Side-chain changes in a minibinder against a bacterial MarR family regulator

The binder covered a mostly helical surface on a bacterial DNA-binding transcriptional regulator of the MarR family. That surface combined a largely polar helix near the N-terminus with a neighboring patch of helices and short loops, where hydrophobic and polar side chains were mixed. All structures and binding effects described here came from computation, with nothing measured.

Target sequence: MSTKSEAIAGIVDNLQRIIQVVNEQSKISERETGLTGPQQWAIKAIAEAEPVMVSELARRMHLHPATIGGILDRLETRGLITRTRSLEDRRVVHVDLTSQGKLYETNSPEVVHRLLKARLEDLYQEEIDRIALALKGLAKILGASENNTKPINPLDDNVRRRATDDGSDS

Starting binder, 71 residues: GAREEMRREIRELTADHRELYRAMAEDDLPSDPDISGEDRAAVKRDIRLMGRQMYLGYLLEVQGIRRRFSQ

Here is the predicted structure of the unmutated complex.
Amino acid sequence: MSTKSEAIAGIVDNLQRIIQVVNEQSKISERETGLTGPQQWAIKAIAEAEPVMVSELARRMHLHPATIGGILDRLETRGLITRTRSLEDRRVVHVDLTSQGKLYETNSPEVVHRLLKARLEDLYQEEIDRIALALKGLAKILGASENNTKPINPLDDNVRRRATDDGSDS
Amino acid sequence: GAREEMRREIRELTADHRELYRAMAEDDLPSDPDISGEDRAAVKRDIRLMGRQMYLGYLLEVQGIRRRFSQ
């Protein structure tokens, strides 16, 4: 029987292990494909909602429209997406994956997500329900539920200064 | 020994993280000269925020490595 402290430590430990797995797969995919993390994230977001409006994509990713525009320019240059202006409203632009984009999405960190889905389908419904409930509770505690606003601990742009200050002071 | 292996793993992780951040910060900046100064500032803010999330992920991975070698 676990104490409350042991159960909490286990939850934190398991979350760290999950994040590590996801991060390792993302880094491998970035190294192999030459796409940045945000570019890969955009491909996944488009795949979930295509055709998707550029404005909606920006909202879902919590990024300024100009930032999304840059990401989409790079993806379009690589032939992974297409942008189509709406005939009914010239201000509306829809984004779709190309055949190449769909192939990339299948072979990227989404592989981990797809493998997870397959393994979850082997579980009994009761096990699925328990996992779903636990993750929903954790997401709510972390402020990640339906809320598109997330707390960000501001780390100012001192990275440039730390990078030039090697800190090799012995 | 195990301590030296741990340090090597952390050094490699740190180098990978720096390279990924550099690529993101340089590759995702729009080069359009018509972007307003306000929009350019917003892009820089978004890049810093994404880098912050990568850095937090990096710190968690470092902690994971340390825990593996302390067992």

The binder had two helices joined by a loop. On the first, L20 lay against target K27 and E30, while D28 hydrogen bonded to target T36 and Q39. On the second, D39, A42, V43 and D46 covered the target from L63 to T67, and L60, E61, Q63 and R67 met its N-terminal helix. Each variant was compared with its parent, meaning the best design up to that point.

The first variant combined D46Y and Q63N, and computed binding went down. Binder D46 had rested against target L63 and T67, hydrogen bonding to T67 and the H64 backbone, while binder Q63 had hydrogen bonded to target Q16. Tyrosine may have been too bulky, or asparagine too short, but the variant could not be placed reliably on the target.

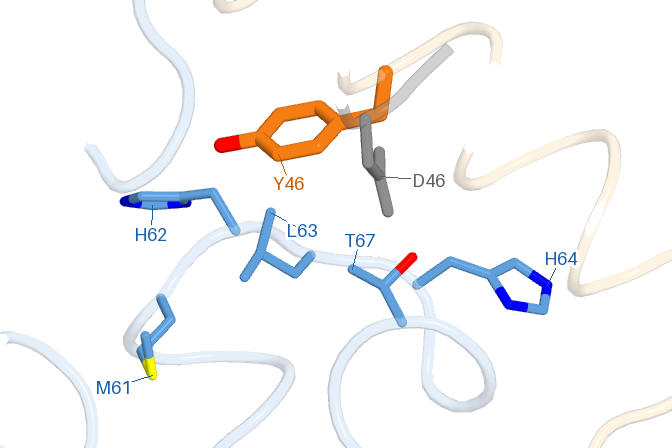
D46Y overlaid on the parent's pose near target M61, H62, L63, H64 and T67, with the old side chain gray, the new one orange and target residues blue. Only one of the repeated predictions is pictured each time, with dashes for its possible hydrogen bonds; some don't hold up in repeat predictions, and the text doesn't count them.

V43L with E61L scored below the parent. Binder V43 had sat against target A66 and T67, and E61 had formed a hydrogen bond to target N23 and a salt bridge to K27. Leucine at 61 could supply neither polar interaction, a plausible cost, although the binding mode was uncertain and the larger side chain at 43 may also have mattered.

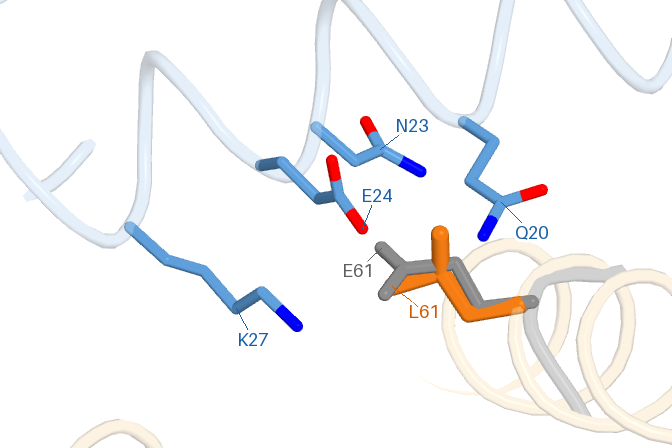
E61L overlaid on the parent's pose, with target Q20, N23, E24 and K27.

Pairing L13W with D46Y was expected to reduce affinity. Binder L13 had only grazed target K27, and the variant gave no dependable pose. Both variants containing D46Y had now fared worse, suggesting that the aspartate's hydrogen bonds were valuable, though that mutation was never tried alone.

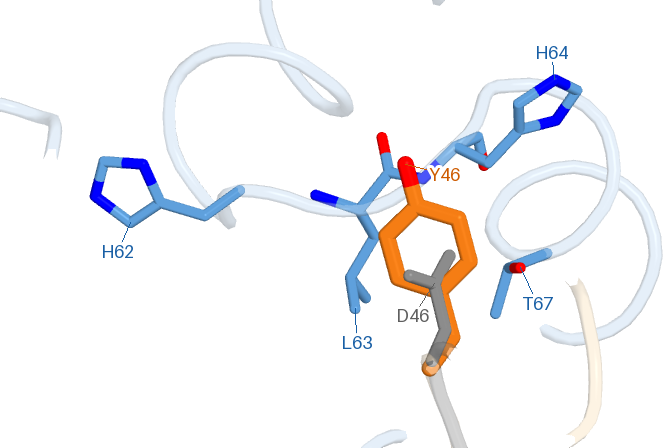
D46Y overlaid on the parent's pose, with target H62, L63, H64 and T67.

With Y21R and Q53S, computed binding fell. Neither original binder residue had a persistent contact with the target, and the variant's placement was unclear, so the contacts did not explain the loss. The starting design remained the parent.

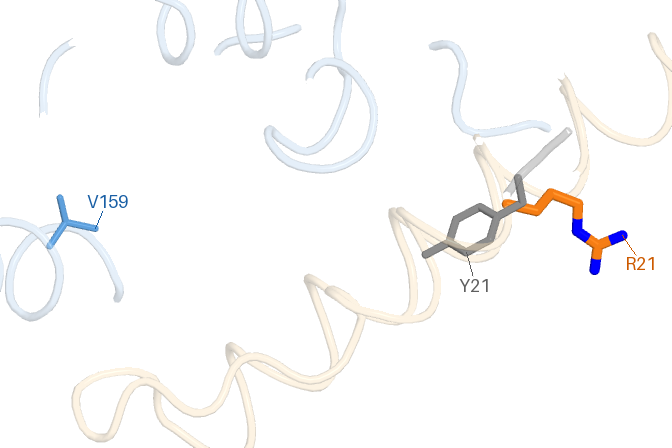
Y21R shown with target V159.

D28M together with L60F scored far above the parent. Binder M28 gave up the aspartate's hydrogen bonds to target T36 and Q39, kept its contact with I71 and added P38 and T67. Binder F60 spread across target L15, Q16 and I19, where leucine had reached only I19. Methionine probably suited its partly nonpolar site better than a charged group did, and the aromatic ring offered more packing surface, but their contributions could not be separated.

The binder also shifted. Its D27 now hydrogen bonded to target T36 and lay against Q39, and its S31 hydrogen bonded to target D73. Packing was lost between binder L20 and target E30, and between binder M50 and target P38. Both mutations were carried forward.

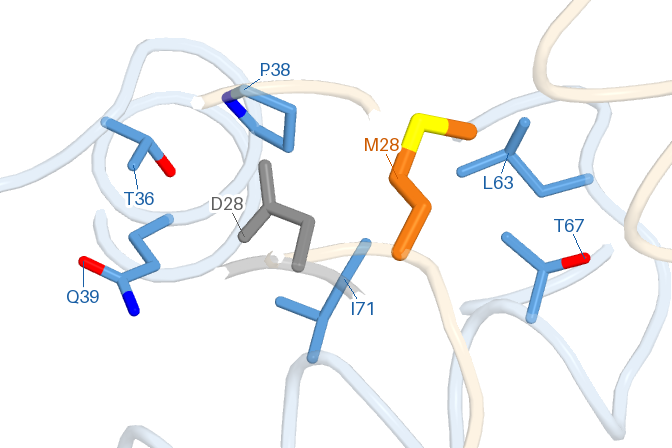
D28M among target T36, P38, Q39, L63, T67 and I71.

On this new parent, D27L and V43S sent computed binding sharply down. Binder D27 had hydrogen bonded to target T36 and Q39 and, through its backbone, to R74. Leucine would remove the side chain's hydrogen bonding, while serine at 43 would offer less nonpolar surface to target A66 and T67. Either could have been responsible, and no trustworthy pose emerged to settle it.

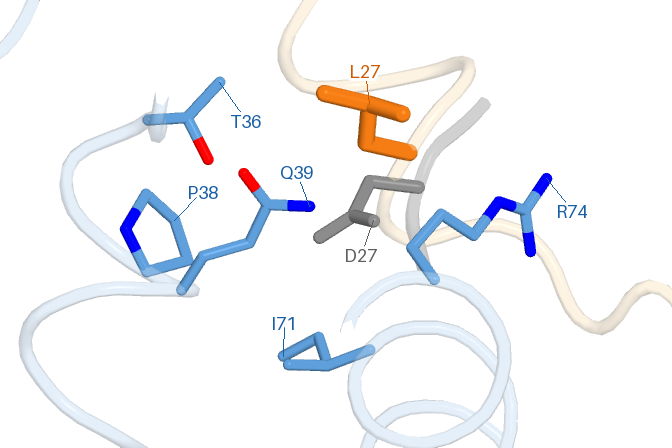
D27L with target T36, P38, Q39, I71 and R74.

The single mutation L20R was expected to enhance affinity. In the parent, binder L20 only brushed target K27 and E30. Arginine formed a salt bridge with E30, hydrogen bonded to target N23 and S26, and lay along K27. A long side chain with a charged tip seemed a better match for this polar helix face. Elsewhere, binder P30 gained contact with target A66, and binder E61 stopped packing against target N23. This variant became the parent.

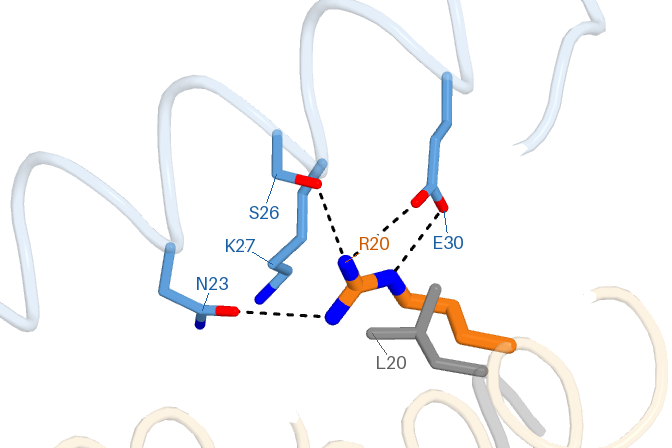
L20R beside target N23, S26, K27 and E30.

D39Y plus L56M scored below the parent and was dropped. Binder residue 39 still lay against target H64 and A66, and residue 56 against target P154. With the same partners before and after, the contacts offered no clear reason.

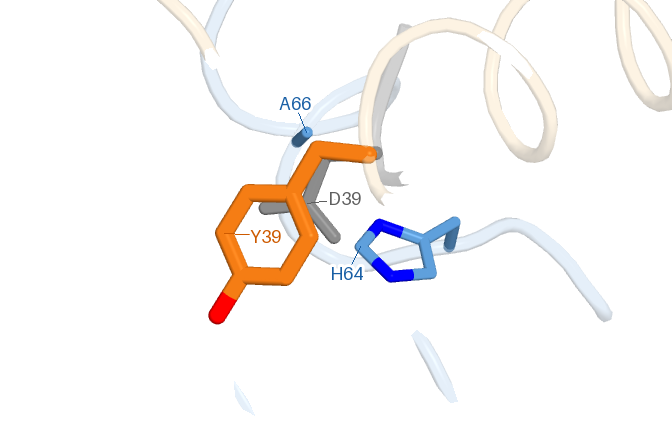
D39Y next to target H64 and A66.

E26D and G57I left computed binding about level. Binder residue 26 hydrogen bonded to target R74 through its backbone, which either side chain allowed. Isoleucine at 57 packed against target N23, which glycine had scarcely reached, while binder R20 came close to the like charge of target K27. These effects may have been small or may have cancelled, and neither mutation was kept.

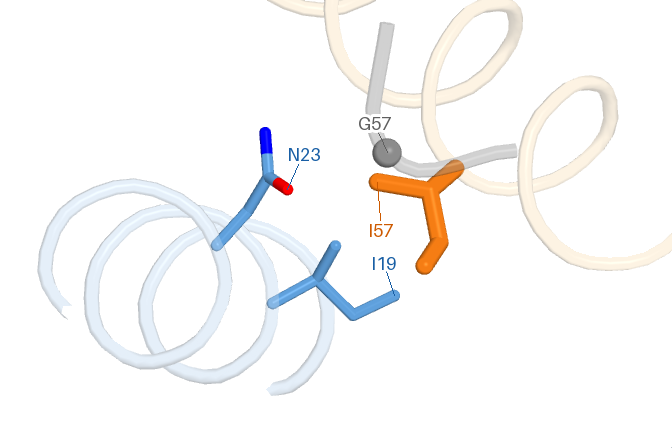
G57I with target I19 and N23.

With D27S and L49R, computed binding went up. Binder S27 kept the hydrogen bond to target T36 and the packing against T36 and Q39, but lost the hydrogen bond to Q39 and the contact with R74. Binder R49 exchanged leucine's contact with target P151 for a hydrogen bond to the backbone of target H62. A small neutral hydroxyl apparently sufficed at 27, and arginine is well suited to reaching backbone carbonyls, but either could have produced the gain. Both passed into the new parent.

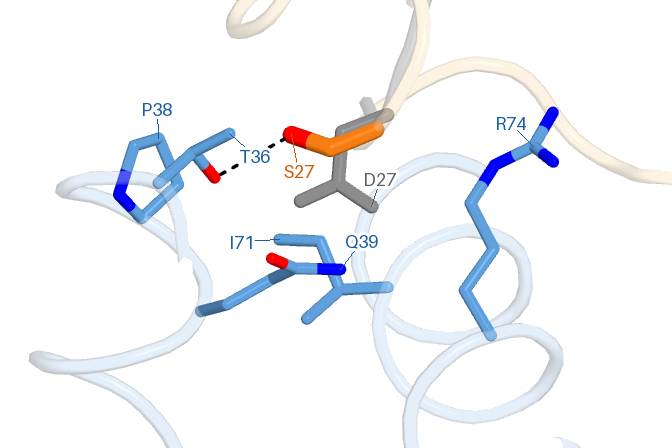
D27S with target T36, P38, Q39, I71 and R74.

S31Q, in the binder's loop, scored about the same as the parent. Serine had hydrogen bonded to target D73 through both backbone and side chain, whereas glutamine rested against D73 and R74, and binder Q53 picked up a contact with target N153. The added packing may have offset the lost hydrogen bonds. Serine stayed.

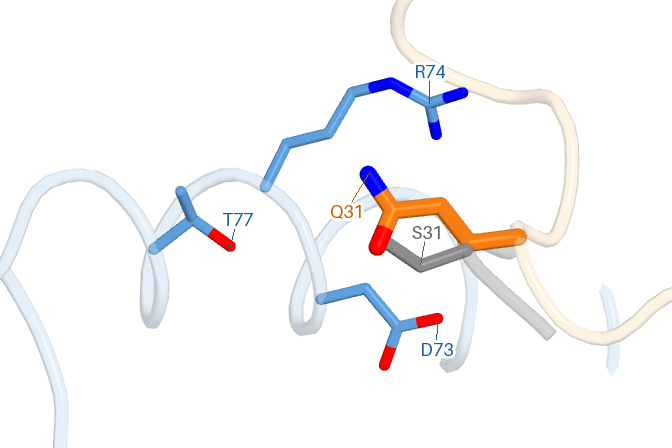
S31Q near target D73, R74 and T77.

M24L with R67Q was expected to leave affinity essentially unchanged, and was not adopted. Leucine at binder position 24 covered target P38 as methionine had, suggesting that either hydrophobic side chain would serve. Binder residue 67 had only marginal contact with target Q16 in both forms.

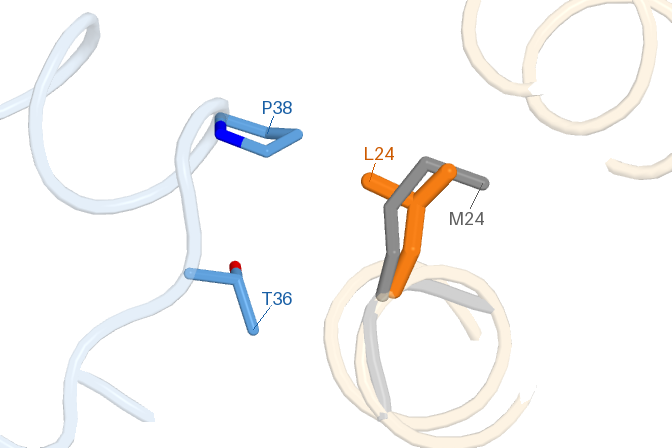
M24L with target T36 and P38, the old binder overlaid on the new pose.

A23V and E26L made no appreciable difference to computed binding, so the parent stood. Binder residue 23 remained at the fringe of target T36, and L26 preserved the backbone hydrogen bond to target R74. As with E26D, the side chain at 26 appeared to matter little. A new contact between binder Y55 and target V159 brought no evident benefit.

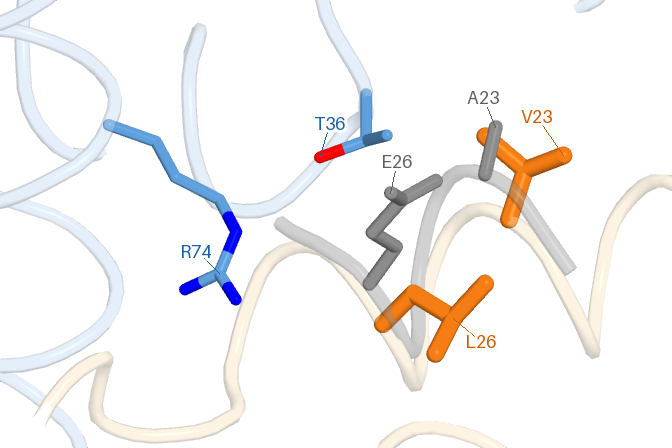
E26L and A23V with target T36 and R74.

L59M scored roughly level with the parent and was set aside. Binder L59 had only skimmed target L155, and methionine found no lasting partner, as might be expected at a peripheral position. Binder F60 gained a backbone hydrogen bond to target Q20, while binder P30 lost contact with target A66.

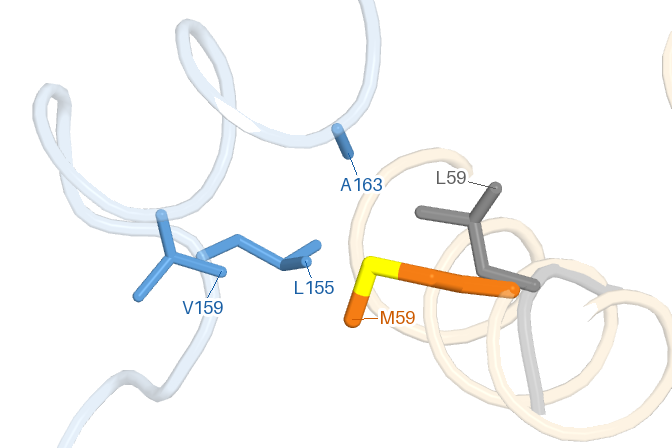
L59M shown with target L155, V159 and A163.

After R7I and A42G, computed binding held about steady. Binder position 7 had no consistent target contact with either side chain. Glycine at 42 reduced alanine's packing against target H64 to a light touch on H64 and T67, suggesting that the methyl group contributed little. Neither mutation was retained.

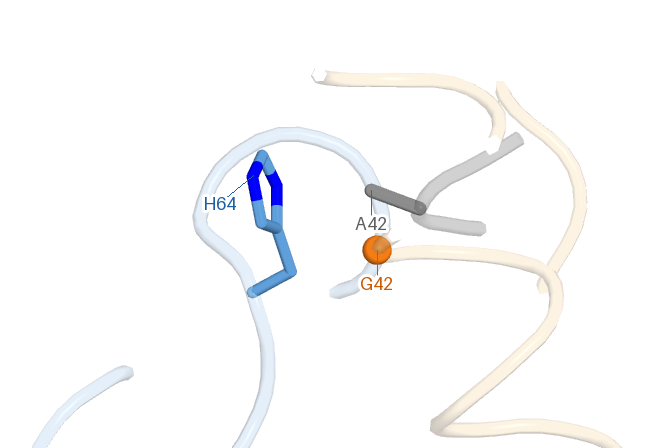
A42G beside target H64.

Q53H was predicted to bind about as well as the parent, which stayed in place. Binder Q53 had lacked a stable partner, and histidine only just reached target D156. The pose shifted without any clear advantage.

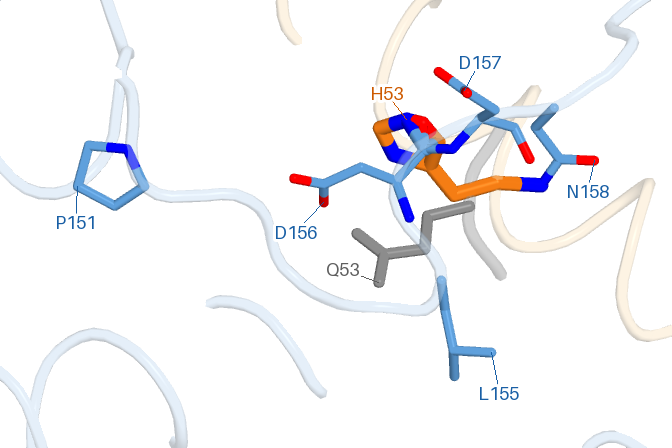
Q53H with target P151, L155, D156, D157 and N158.

The best design overall carried L20R, D27S, D28M, L49R and L60F. It scored far above the starting binder, and its interface was predicted with confidence.

Final sequence: GAREEMRREIRELTADHRERYRAMAESMLPSDPDISGEDRAAVKRDIRRMGRQMYLGYLFEVQGIRRRFSQ

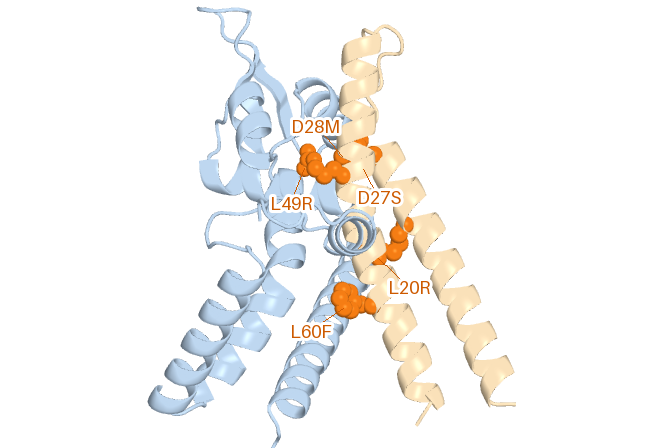
The final complex, with the target pale blue, the binder pale orange and the side chains that differ from the start as orange spheres.

Taken together, the predictions favored hydrophobic packing at two sites: methionine at binder position 28 against target P38, T67 and I71, and phenylalanine at 60 against target Q16 and I19, a pair only ever tested together. In the final model, binder M24 and M50 also covered target P38, with leucine an apparent alternative at 24, and binder V43 sat against target A66 and T67.

Around that packing, the predictions favored matched polar groups. Arginine at binder position 20, paired with target E30, was the only improvement isolated by a single mutation. The best design also had a small hydrogen-bonding residue at 27 for target T36, arginine at 49 for the target H62 backbone, aspartate at 46 for target H64 and T67, and glutamate at 61 for target N23 and K27.

The changes to avoid, with the caution that each came with another mutation, were leucine at binder positions 27 or 61, tyrosine at 39 or 46, and leucine or serine at 43. The Y21R and Q53S pair also lowered computed binding, so a lack of contacts did not guarantee a safe mutation. The substitutions tried at 23, 26, 31, 42, 57, 59 and 67 left predicted affinity about where it was.